Mutations in a helical minibinder against a YqaJ family protein

The target is a YqaJ viral recombinase family protein from uncultured Dubiosella sp.

Target sequence, possibly a single domain of the protein: MDKLNYLYENTPEYEVIRLNDRSEWLDRRQKRIGGSDASALIGMNHWKTKAELWDDKVAGIRKDISSPAIEYGTKAEEHIRALFALKHPDLDVQYEPDVILDSKLYDWMAYSPDGLLVDGGLRGIWECKTHLVHGKIDYAEWFDRIPNAYYIQILHGLLVTGFDFVILTAELRWPDGQARINEYRIERRAVTGDLEWLEETERSEIERWYKTKQRPPIEIKL

Starting binder, 64 residues: MTSEEQKQEMKDIPQQGLLNVLDAIAKLNDSEDAQQELEEAEANFDELIEAGKQLFKELKEAEQ

In silico complex, binder last:
């Protein structure tokens, strides 16, 4: 295959940072706001508060979290990518492990895609999620939509890359062992207002954090 | 069997292979043989992926 459109290379929008292993990758990701951090930075993450993210990024205090769900998702990703690539023979699905894309446009942003896509003349992001479903309300967040925290992650990725679209593949599992594979496609052109909003909201919060060095207050969920 | 039916089957069979791998991953801590079961599921899935790629290549060539 001709690799003229290899996306893991430096562009005007991002720089490719290649690490030697997972440990170095974890250390490097602490330096910037990654895609999975974006919802916490703006107060839209149910599992990590702004204060916890501030402790990680500004104070340098990182909590290492491991769980069966995290280990499962880590092991599952490459296989889900392989099936995705087979089901989409017209896409060029690219992946390098232990890579961070540092934004050249937004100096606080970085992104670690689960894959990058070429679709004719268009460039895309592939994101992979595994999720254990805990009932109908939990599942409803995946019916013709995706959970807000993952939507923010996708927008963050589009800001870093400048790409044209995202495909999210979700493996949804139930406690009884049933599973489904869902796909969601989001076009950059359809979310430009949200992209502008997210850039502005992230910039405002990051500027406040580094100007003041003040730990954000405890968030109150209403 | 038509070309479109072959293409759909080649998507469905590897998907079941994937689900078998994922089930094995979910059970890694449940038995002495869990790692071997995962390796066997992975080998089967890899074979299904390669067979699917070859079929799509052959079908694309036949359409030209």
């Amino acid at each position: 295959m001709d690799k003229l459109n290899y996306l893991y290379e430096n562009t005007p929008e991002y720089e490719v940072i290649r690490l030697n292993d997972r440990s170095e990758w974890l250390d490097r990701r602490q330096k910037r706001i990654g895609g999975s951090d974006a919802s916490a930075l703006i107060g839209m993450n149910h599992w990590k508060t702004k204060a916890e993210l501030w402790d990680d990024k500004v104070a340098g205090i990182r909590k290492d979290i491991s769980s069966p769900a995290i280990e499962y998702g880590t092991k599952a990703e490459e296989h889900i990518r392989a099936l995705f690539a087979l089901k989409h023979p017209d896409l060029d699905v690219q992946y390098e492990p232990d890579v961070i894309l540092d934004s050249k446009l937004y100096d606080w942003m970085a992104y670690s895609p689960d894959g990058l896509l070429v679709d004719g003349g268009l460039r895309g992001i592939w994101e992979c999620k595994t999720h254990l479903v805990h009932g109908k309300i939990d599942y409803a967040e995946w019916f013709d939509r995706i959970p807000n925290a993952y939507y923010i992650q996708i927008l963050h990725g589009l800001l870093v890359t400048g790409f044209d679209f995202v495909i999210l593949t979700a493996e949804l599992r139930w406690p009884d062992g049933q599973a489904r594979i869902n796909e969601y496609r989001i076009e950059r052109r359809a979310v430009t207002g949200d992209l502008e909003w997210l850039e502005e909201t992230e910039r405002s919060e990051i500027e406040r954090w580094y100007k003041t060095k003040q730990r954000p207050p405890i968030e109150i969920k209403l | 069997m038509t070309s479109e039916e072959q293409k759909q089957e080649m998507k469905d069979i590897p998907q079941q292979g994937l689900l078998n791998v994922l089930d094995a991953i979910a059970k890694l801590n449940d038995s002495e043989d869990a790692q071997q079961e995962l390796e066997e599921a992975e080998a089967n899935f890899d074979e299904l992926i390669e067979a699917g790629k070859q079929l799509f290549k052959e079908l694309k060539e036949a359409e030209q």

All binding outcomes here are computed from predicted structures, and nothing is measured.

The first candidate carries Lys11→Leu in the binder's first helix and is predicted to bind more tightly than the starting design. The original lysine lies against target Lys87, which puts like charges close together. Leucine keeps that contact and also reaches target Leu86. Elsewhere, binder Ile25 picks up target Ala76, while binder Gln15 loses its hydrogen bond to Lys87. The likely benefit is that an uncharged side chain can rest on the hydrocarbon part of the target lysine without repulsion. This candidate becomes the reference, meaning the best design so far, on which new candidates are built and against which they are judged.

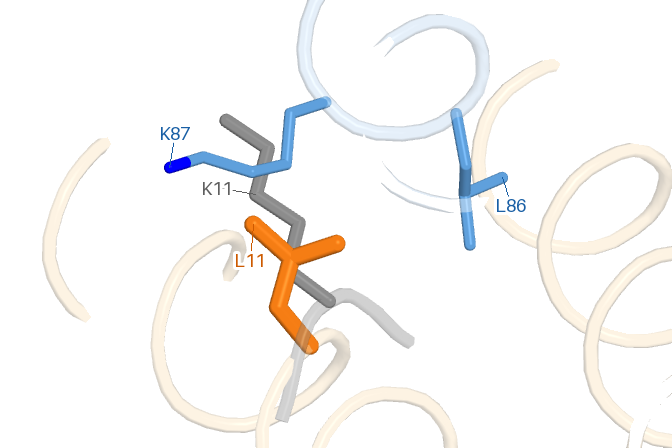
Lys11→Leu beside target Leu86 and Lys87, with the old side chain in gray, the new one in orange and target residues in blue. In every panel, a dashed line is a polar contact in that particular model; the discussion ignores those that don't recur across predictions.

Leu11→Tyr leaves predicted binding about the same. Tyrosine stays against target Lys87 but gives up Leu86. Binder Phe56 shifts from target Leu86 to Pro89, and binder Ile25 loses target Ala76. Since tyrosine does as well without touching Leu86, the earlier gain probably owes more to removing the positive charge than to that particular contact. The reference keeps Leu11.

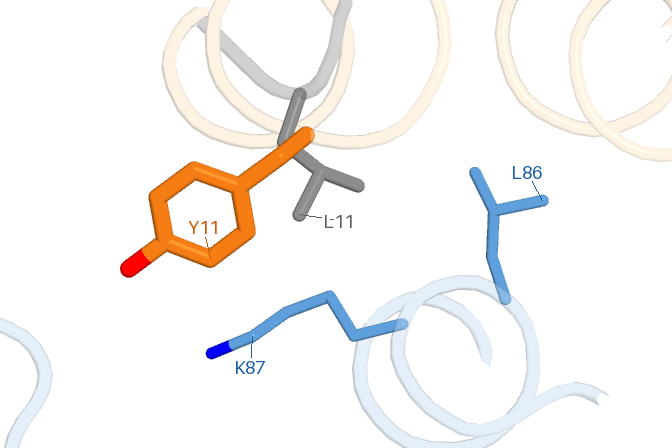
Leu11→Tyr with target Leu86 and Lys87.

In the second helix, Glu42→His is computed to be strongly unfavorable. Glutamate both rests against target His79 and hydrogen bonds to it, whereas histidine keeps the contact without the bond. Binder Pro14 gains target Leu83, and binder Ile25 loses target Ala76. One reading is that a rigid, polar ring makes a poor neighbor for His79, offering neither a well-placed hydrogen bond nor a good nonpolar surface in exchange. The mutation is dropped.

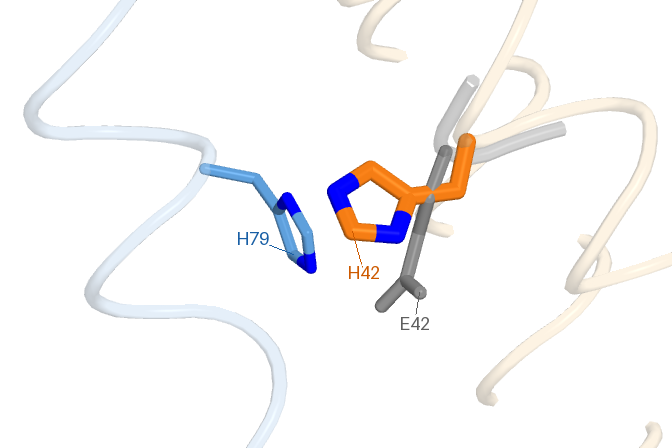
Glu42→His next to target His79.

With Leu22→Ser, the prediction is essentially unchanged. Leucine spans target Tyr72, Ala76, Ile80 and Glu171, a patch that is partly hydrophobic and partly polar. The much smaller serine no longer reaches Ala76 or Ile80, but it still touches Tyr72 and forms hydrogen bonds to Tyr72 and Glu171. Binder Leu19 also settles against target Ala179. The new polar interactions appear to make up for the lost packing, and with no net gain, Leu22 stays.

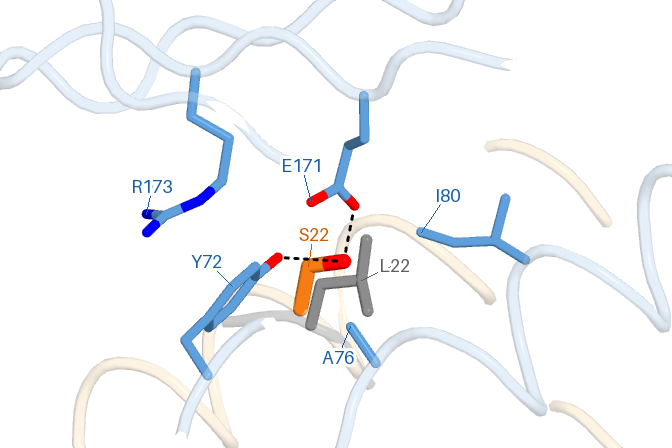
Leu22→Ser among target Tyr72, Ala76, Ile80, Glu171 and Arg173.

The double mutation Leu19→Phe/Glu42→Ile is computed to be favorable. In the reference, binder Leu19 only grazes target Ala179, while the larger phenylalanine lies across Ala179, Arg180 and Ile181 on a target strand. At binder position 42, isoleucine keeps the contact with target His79 but cannot hydrogen bond to it.

Better coverage of the strand is a plausible source of the gain, and so is a nonpolar surface against the histidine ring, but neither mutation is tested alone. The pair does show that a design can fare well without the hydrogen bond to His79. Both mutations join Leu11 in the reference.

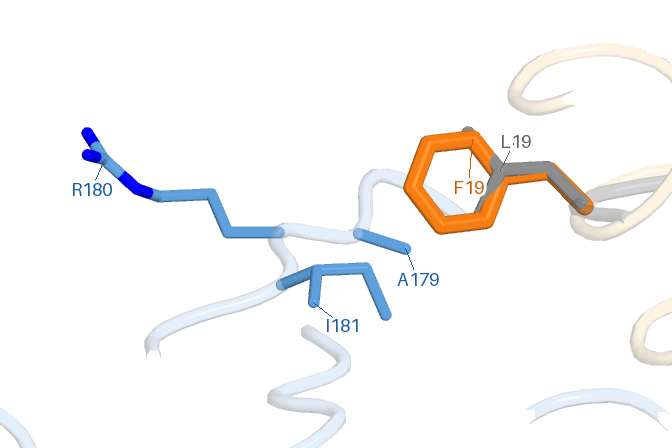
Leu19→Phe with target Ala179, Arg180 and Ile181.

Leu11→Tyr, repeated on this new background, again comes out neutral. As before, tyrosine touches target Lys87 without Leu86, and binder Phe56 trades target Leu86 for Pro89. Getting the same result on both backgrounds suggests that position 11 accepts either an aliphatic or an aromatic uncharged side chain. Leucine is retained.

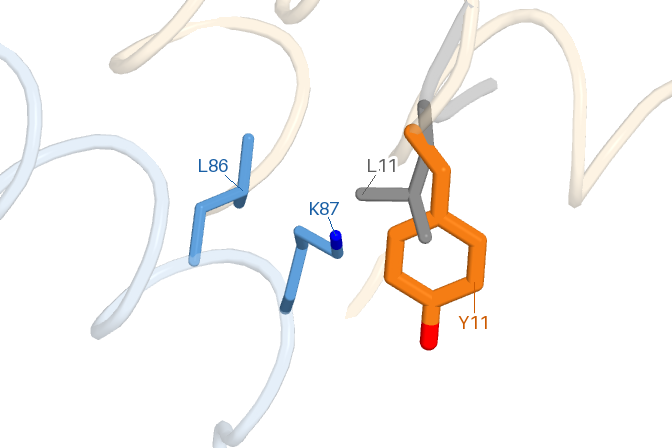
Leu11→Tyr alongside target Leu86 and Lys87.

Gly52→Val makes no appreciable difference to predicted binding. Glycine, in the binder's second helix, is at the very edge of contact with target Leu86, and valine adds a side chain that rests against it. Binder Leu11, Pro14, Ile49 and Phe56 already surround that leucine, so there may be little left to gain by covering it further. The reference keeps Gly52.

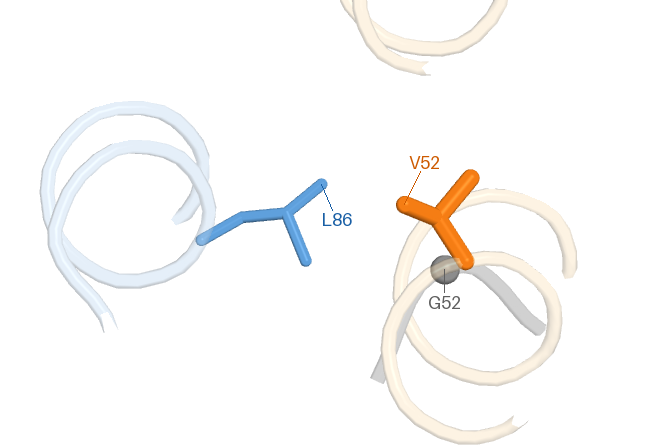
Gly52→Val near target Leu86.

The candidate with Leu22→Ile/Ala26→Glu is predicted to bind more weakly. Isoleucine holds on to target Ile80 and Glu171 but loses Tyr72 and Ala76. Binder Ala26 also touches Tyr72 in the reference, and the glutamate that replaces it forms a salt bridge with target Arg173 instead. Both positions therefore let go of Tyr72, whereas the tolerated Ser22 keeps hold of it. A salt bridge has to pay for stripping water from its charged groups, and this one may not cover the lost packing. The two effects cannot be separated, and neither mutation is kept.

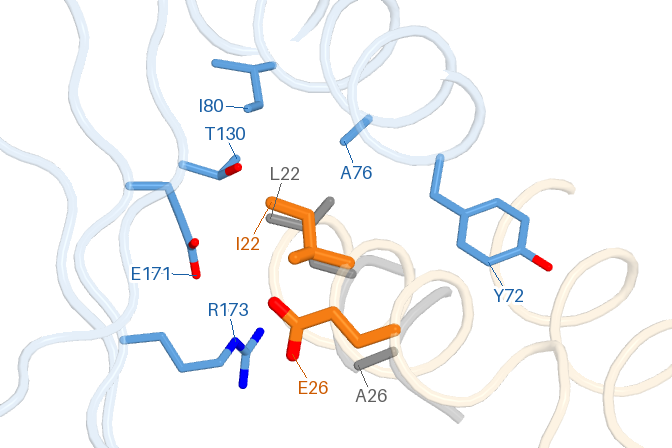
Leu22→Ile/Ala26→Glu with target Tyr72, Ala76, Ile80, Thr130, Glu171 and Arg173.

For Pro14→Ala, the computed effect is favorable. Proline sits against target Leu83 and Leu86, and alanine only brushes them, so the contacts do not explain the gain. The cause may lie within the binder. Position 14 is inside the first helix, where proline cannot donate a backbone hydrogen bond and tends to introduce a bend. Alanine suits a helix well and could steady the segment that presents much of the binding surface. Ala14 is carried into the reference.

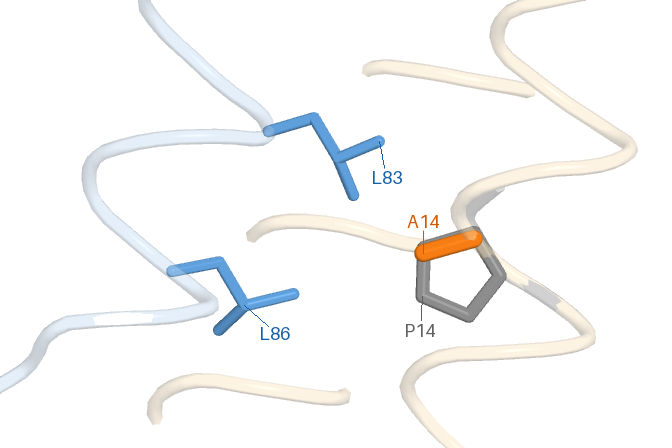
Pro14→Ala beside target Leu83 and Leu86.

Leu18→Val is predicted to bind about as tightly as the reference. Leucine lies in the middle of the interface, against target His79, Ile80 and Leu83. The shorter valine keeps His79 and Leu83 but falls short of Ile80. That contact seems dispensable while the position stays hydrophobic, perhaps because binder Leu22 also covers Ile80. Leu18 remains in place.

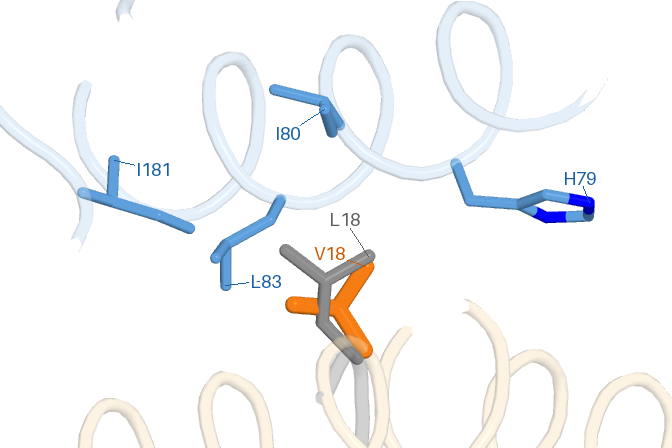
Leu18→Val among target His79, Ile80, Leu83 and Ile181.

Ile25→Ala is computed to be unfavorable. Near the end of the first helix, isoleucine fits against target Tyr72, Lys75 and Ala76, while alanine makes no consistent contact with the target. Binder Phe45 also loses target Leu83, some distance along the interface. The bulk of isoleucine probably helps seat this end of the binder, and a methyl group is too short to do the same job. The reference keeps Ile25.

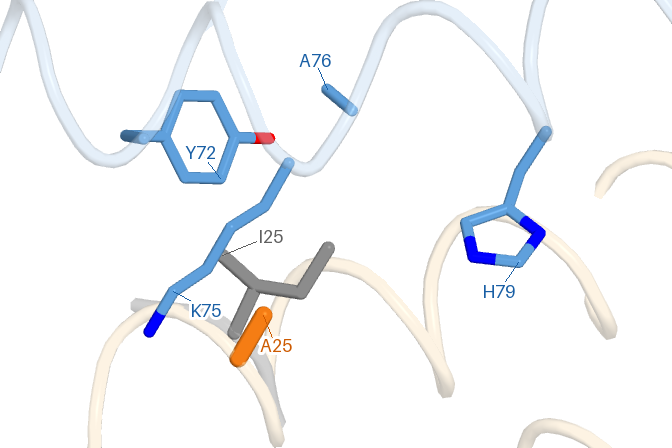
Ile25→Ala with target Tyr72, Lys75, Ala76 and His79.

Predicted binding holds level with Gln15→Met. Both side chains lie against target Leu83 and Ile181. Around them, binder Ile49 gains target Leu83 and binder Leu22 loses target Tyr72. Methionine might look like the better match for these hydrophobic neighbors, but glutamine has a similar reach, and its methylene groups may already supply the packing that matters. Gln15 stays.

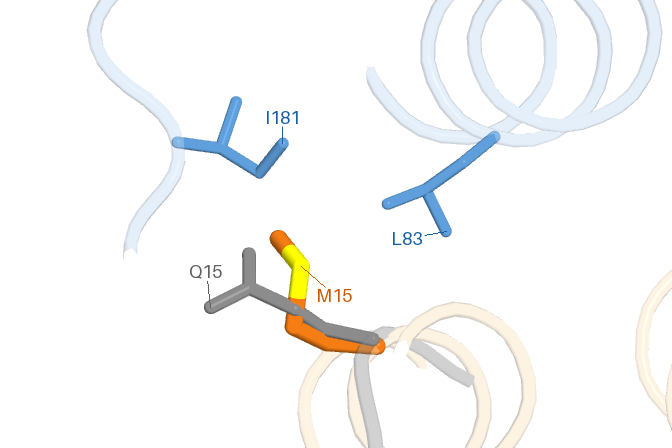
Gln15→Met next to target Leu83 and Ile181.

Leu22→Trp gives a candidate predicted to bind far more weakly. Tryptophan keeps target Ala76 and Glu171 and reaches Arg173, but loses Tyr72 and Ile80. Its neighbors on the binder suffer too: Val21 comes away from target His79, Ile25 from Ala76, and Ala26 from Tyr72. Losses along the helix like these suggest that the indole is too large for the space and pushes the binder off the surface. Given the neutral serine result, this position seems to take shrinking much better than enlarging. The mutation is discarded.

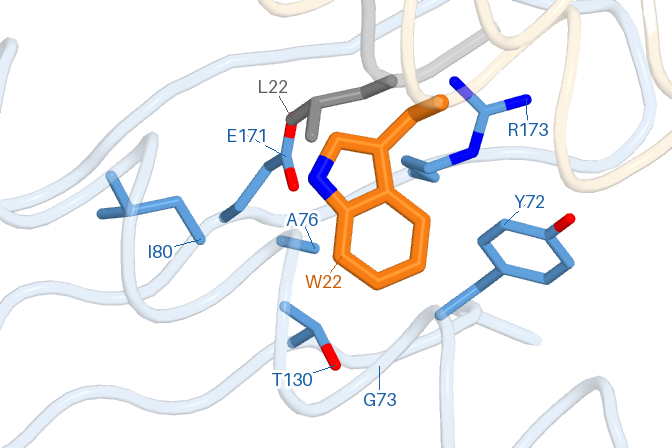
Leu22→Trp among target Tyr72, Gly73, Ala76, Ile80, Thr130, Glu171 and Arg173.

Together, Leu18→Lys/Phe45→Val are computed to be highly unfavorable. In the reference, binder Leu18 contacts target His79, Ile80 and Leu83, while binder Phe45 meets His79, Ala82 and Leu83 from the second helix. The prediction cannot place this candidate reliably on the target, so its new contacts are unknown. Putting a charge into the hydrophobic center while shrinking the adjacent aromatic residue could disrupt the interface, the packing between the binder's helices, or both. How much each mutation contributes is unresolved, and neither is adopted.

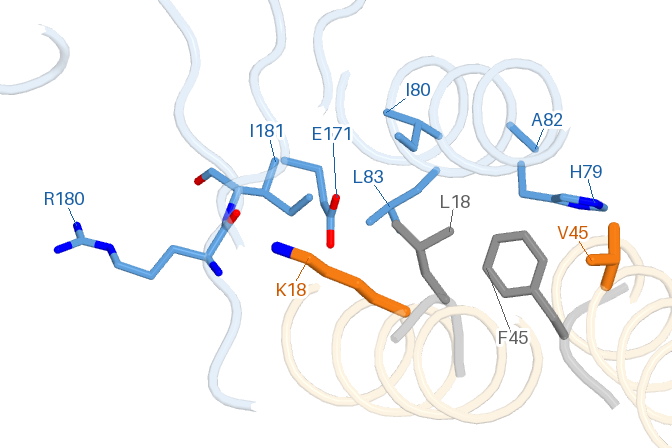
Leu18→Lys/Phe45→Val overlaid on the reference pose, with target His79, Ile80, Ala82, Leu83, Glu171, Arg180 and Ile181.

Ala43→Lys/Asp46→Asn is computed to be neutral. Both positions are in the binder's second helix, and neither has a lasting contact with the target before or after mutation. The pair makes the binder more positive, but apparently at sites too far from the target to matter. The reference is unchanged.

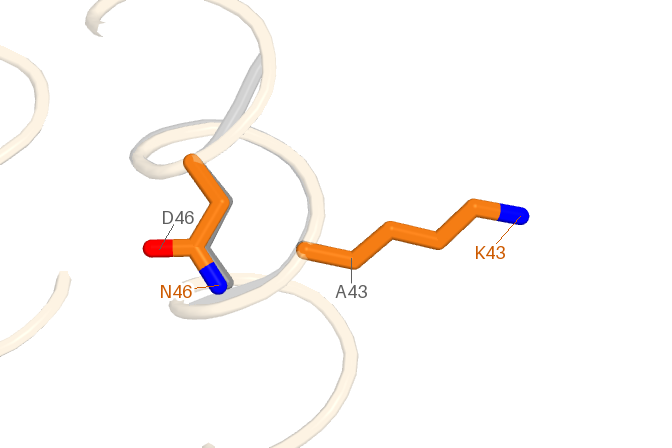
Ala43→Lys/Asp46→Asn, with no target residue near enough to be drawn.

Phe56→Met has little effect on predicted binding. Phenylalanine rests on target Leu86, whereas methionine only skims Leu86 and Pro89. Meanwhile, binder Met10 gains target Leu86, binder Gln15 recovers its hydrogen bond to target Lys87, and binder Ile25 loses target Ala76. These small rearrangements seem to cancel, as might be expected at an adaptable edge of the interface. Phe56 is retained.

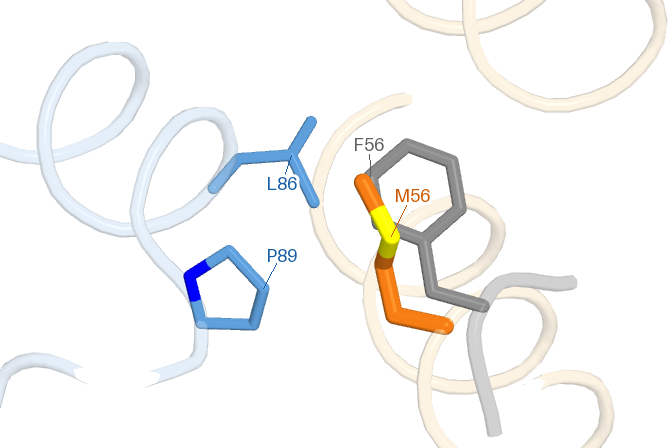
Phe56→Met beside target Leu86 and Pro89.

The best design of the series carries Lys11→Leu/Pro14→Ala/Leu19→Phe/Glu42→Ile. It is predicted to bind far more tightly than the starting design, and its interface is modelled with confidence.

Its sequence is: MTSEEQKQEMLDIAQQGLFNVLDAIAKLNDSEDAQQELEEAIANFDELIEAGKQLFKELKEAEQ

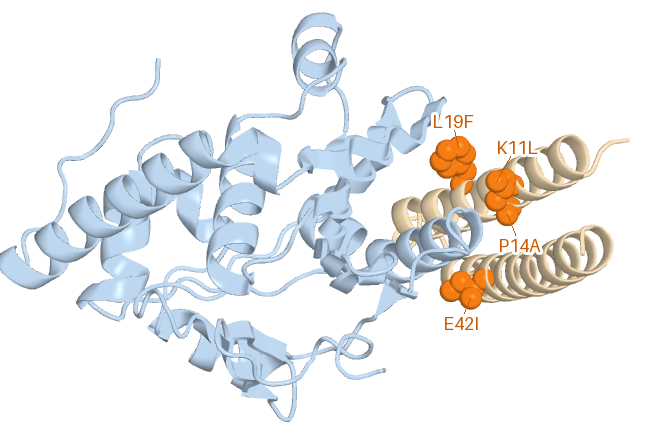
The whole final complex, with the target in pale blue, the binder in pale orange and the side chains that differ from the start as orange spheres.

For this target, the predictions favor a mostly hydrophobic binder face laid along the helical stretch from target Tyr72 to Lys87 and extending onto the strand at Ala179 to Ile181. At the center, binder Leu18 and Phe45 cover target His79 and Leu83, flanked by binder Val21 and Ile49. Valine also serves at position 18. Toward target Tyr72, binder position 25 calls for a substantial hydrophobic side chain such as isoleucine, while position 22 takes either leucine for packing or serine for hydrogen bonding. Phenylalanine at 19, over the strand, and isoleucine at 42, against target His79, are favored as a pair. At the other end, the predictions prefer an uncharged leucine or tyrosine at 11, beside target Lys87, and a helix-friendly alanine at 14.

On the binder, the predictions argue against lysine at 11, proline at 14, tryptophan at 22, alanine at 25 and histidine at 42. They also disfavor Lys18 combined with Val45, and Ile22 combined with Glu26 despite the added salt bridge. The mutations tried at 15, 43, 46, 52 and 56 change little, so those positions appear to offer the most freedom.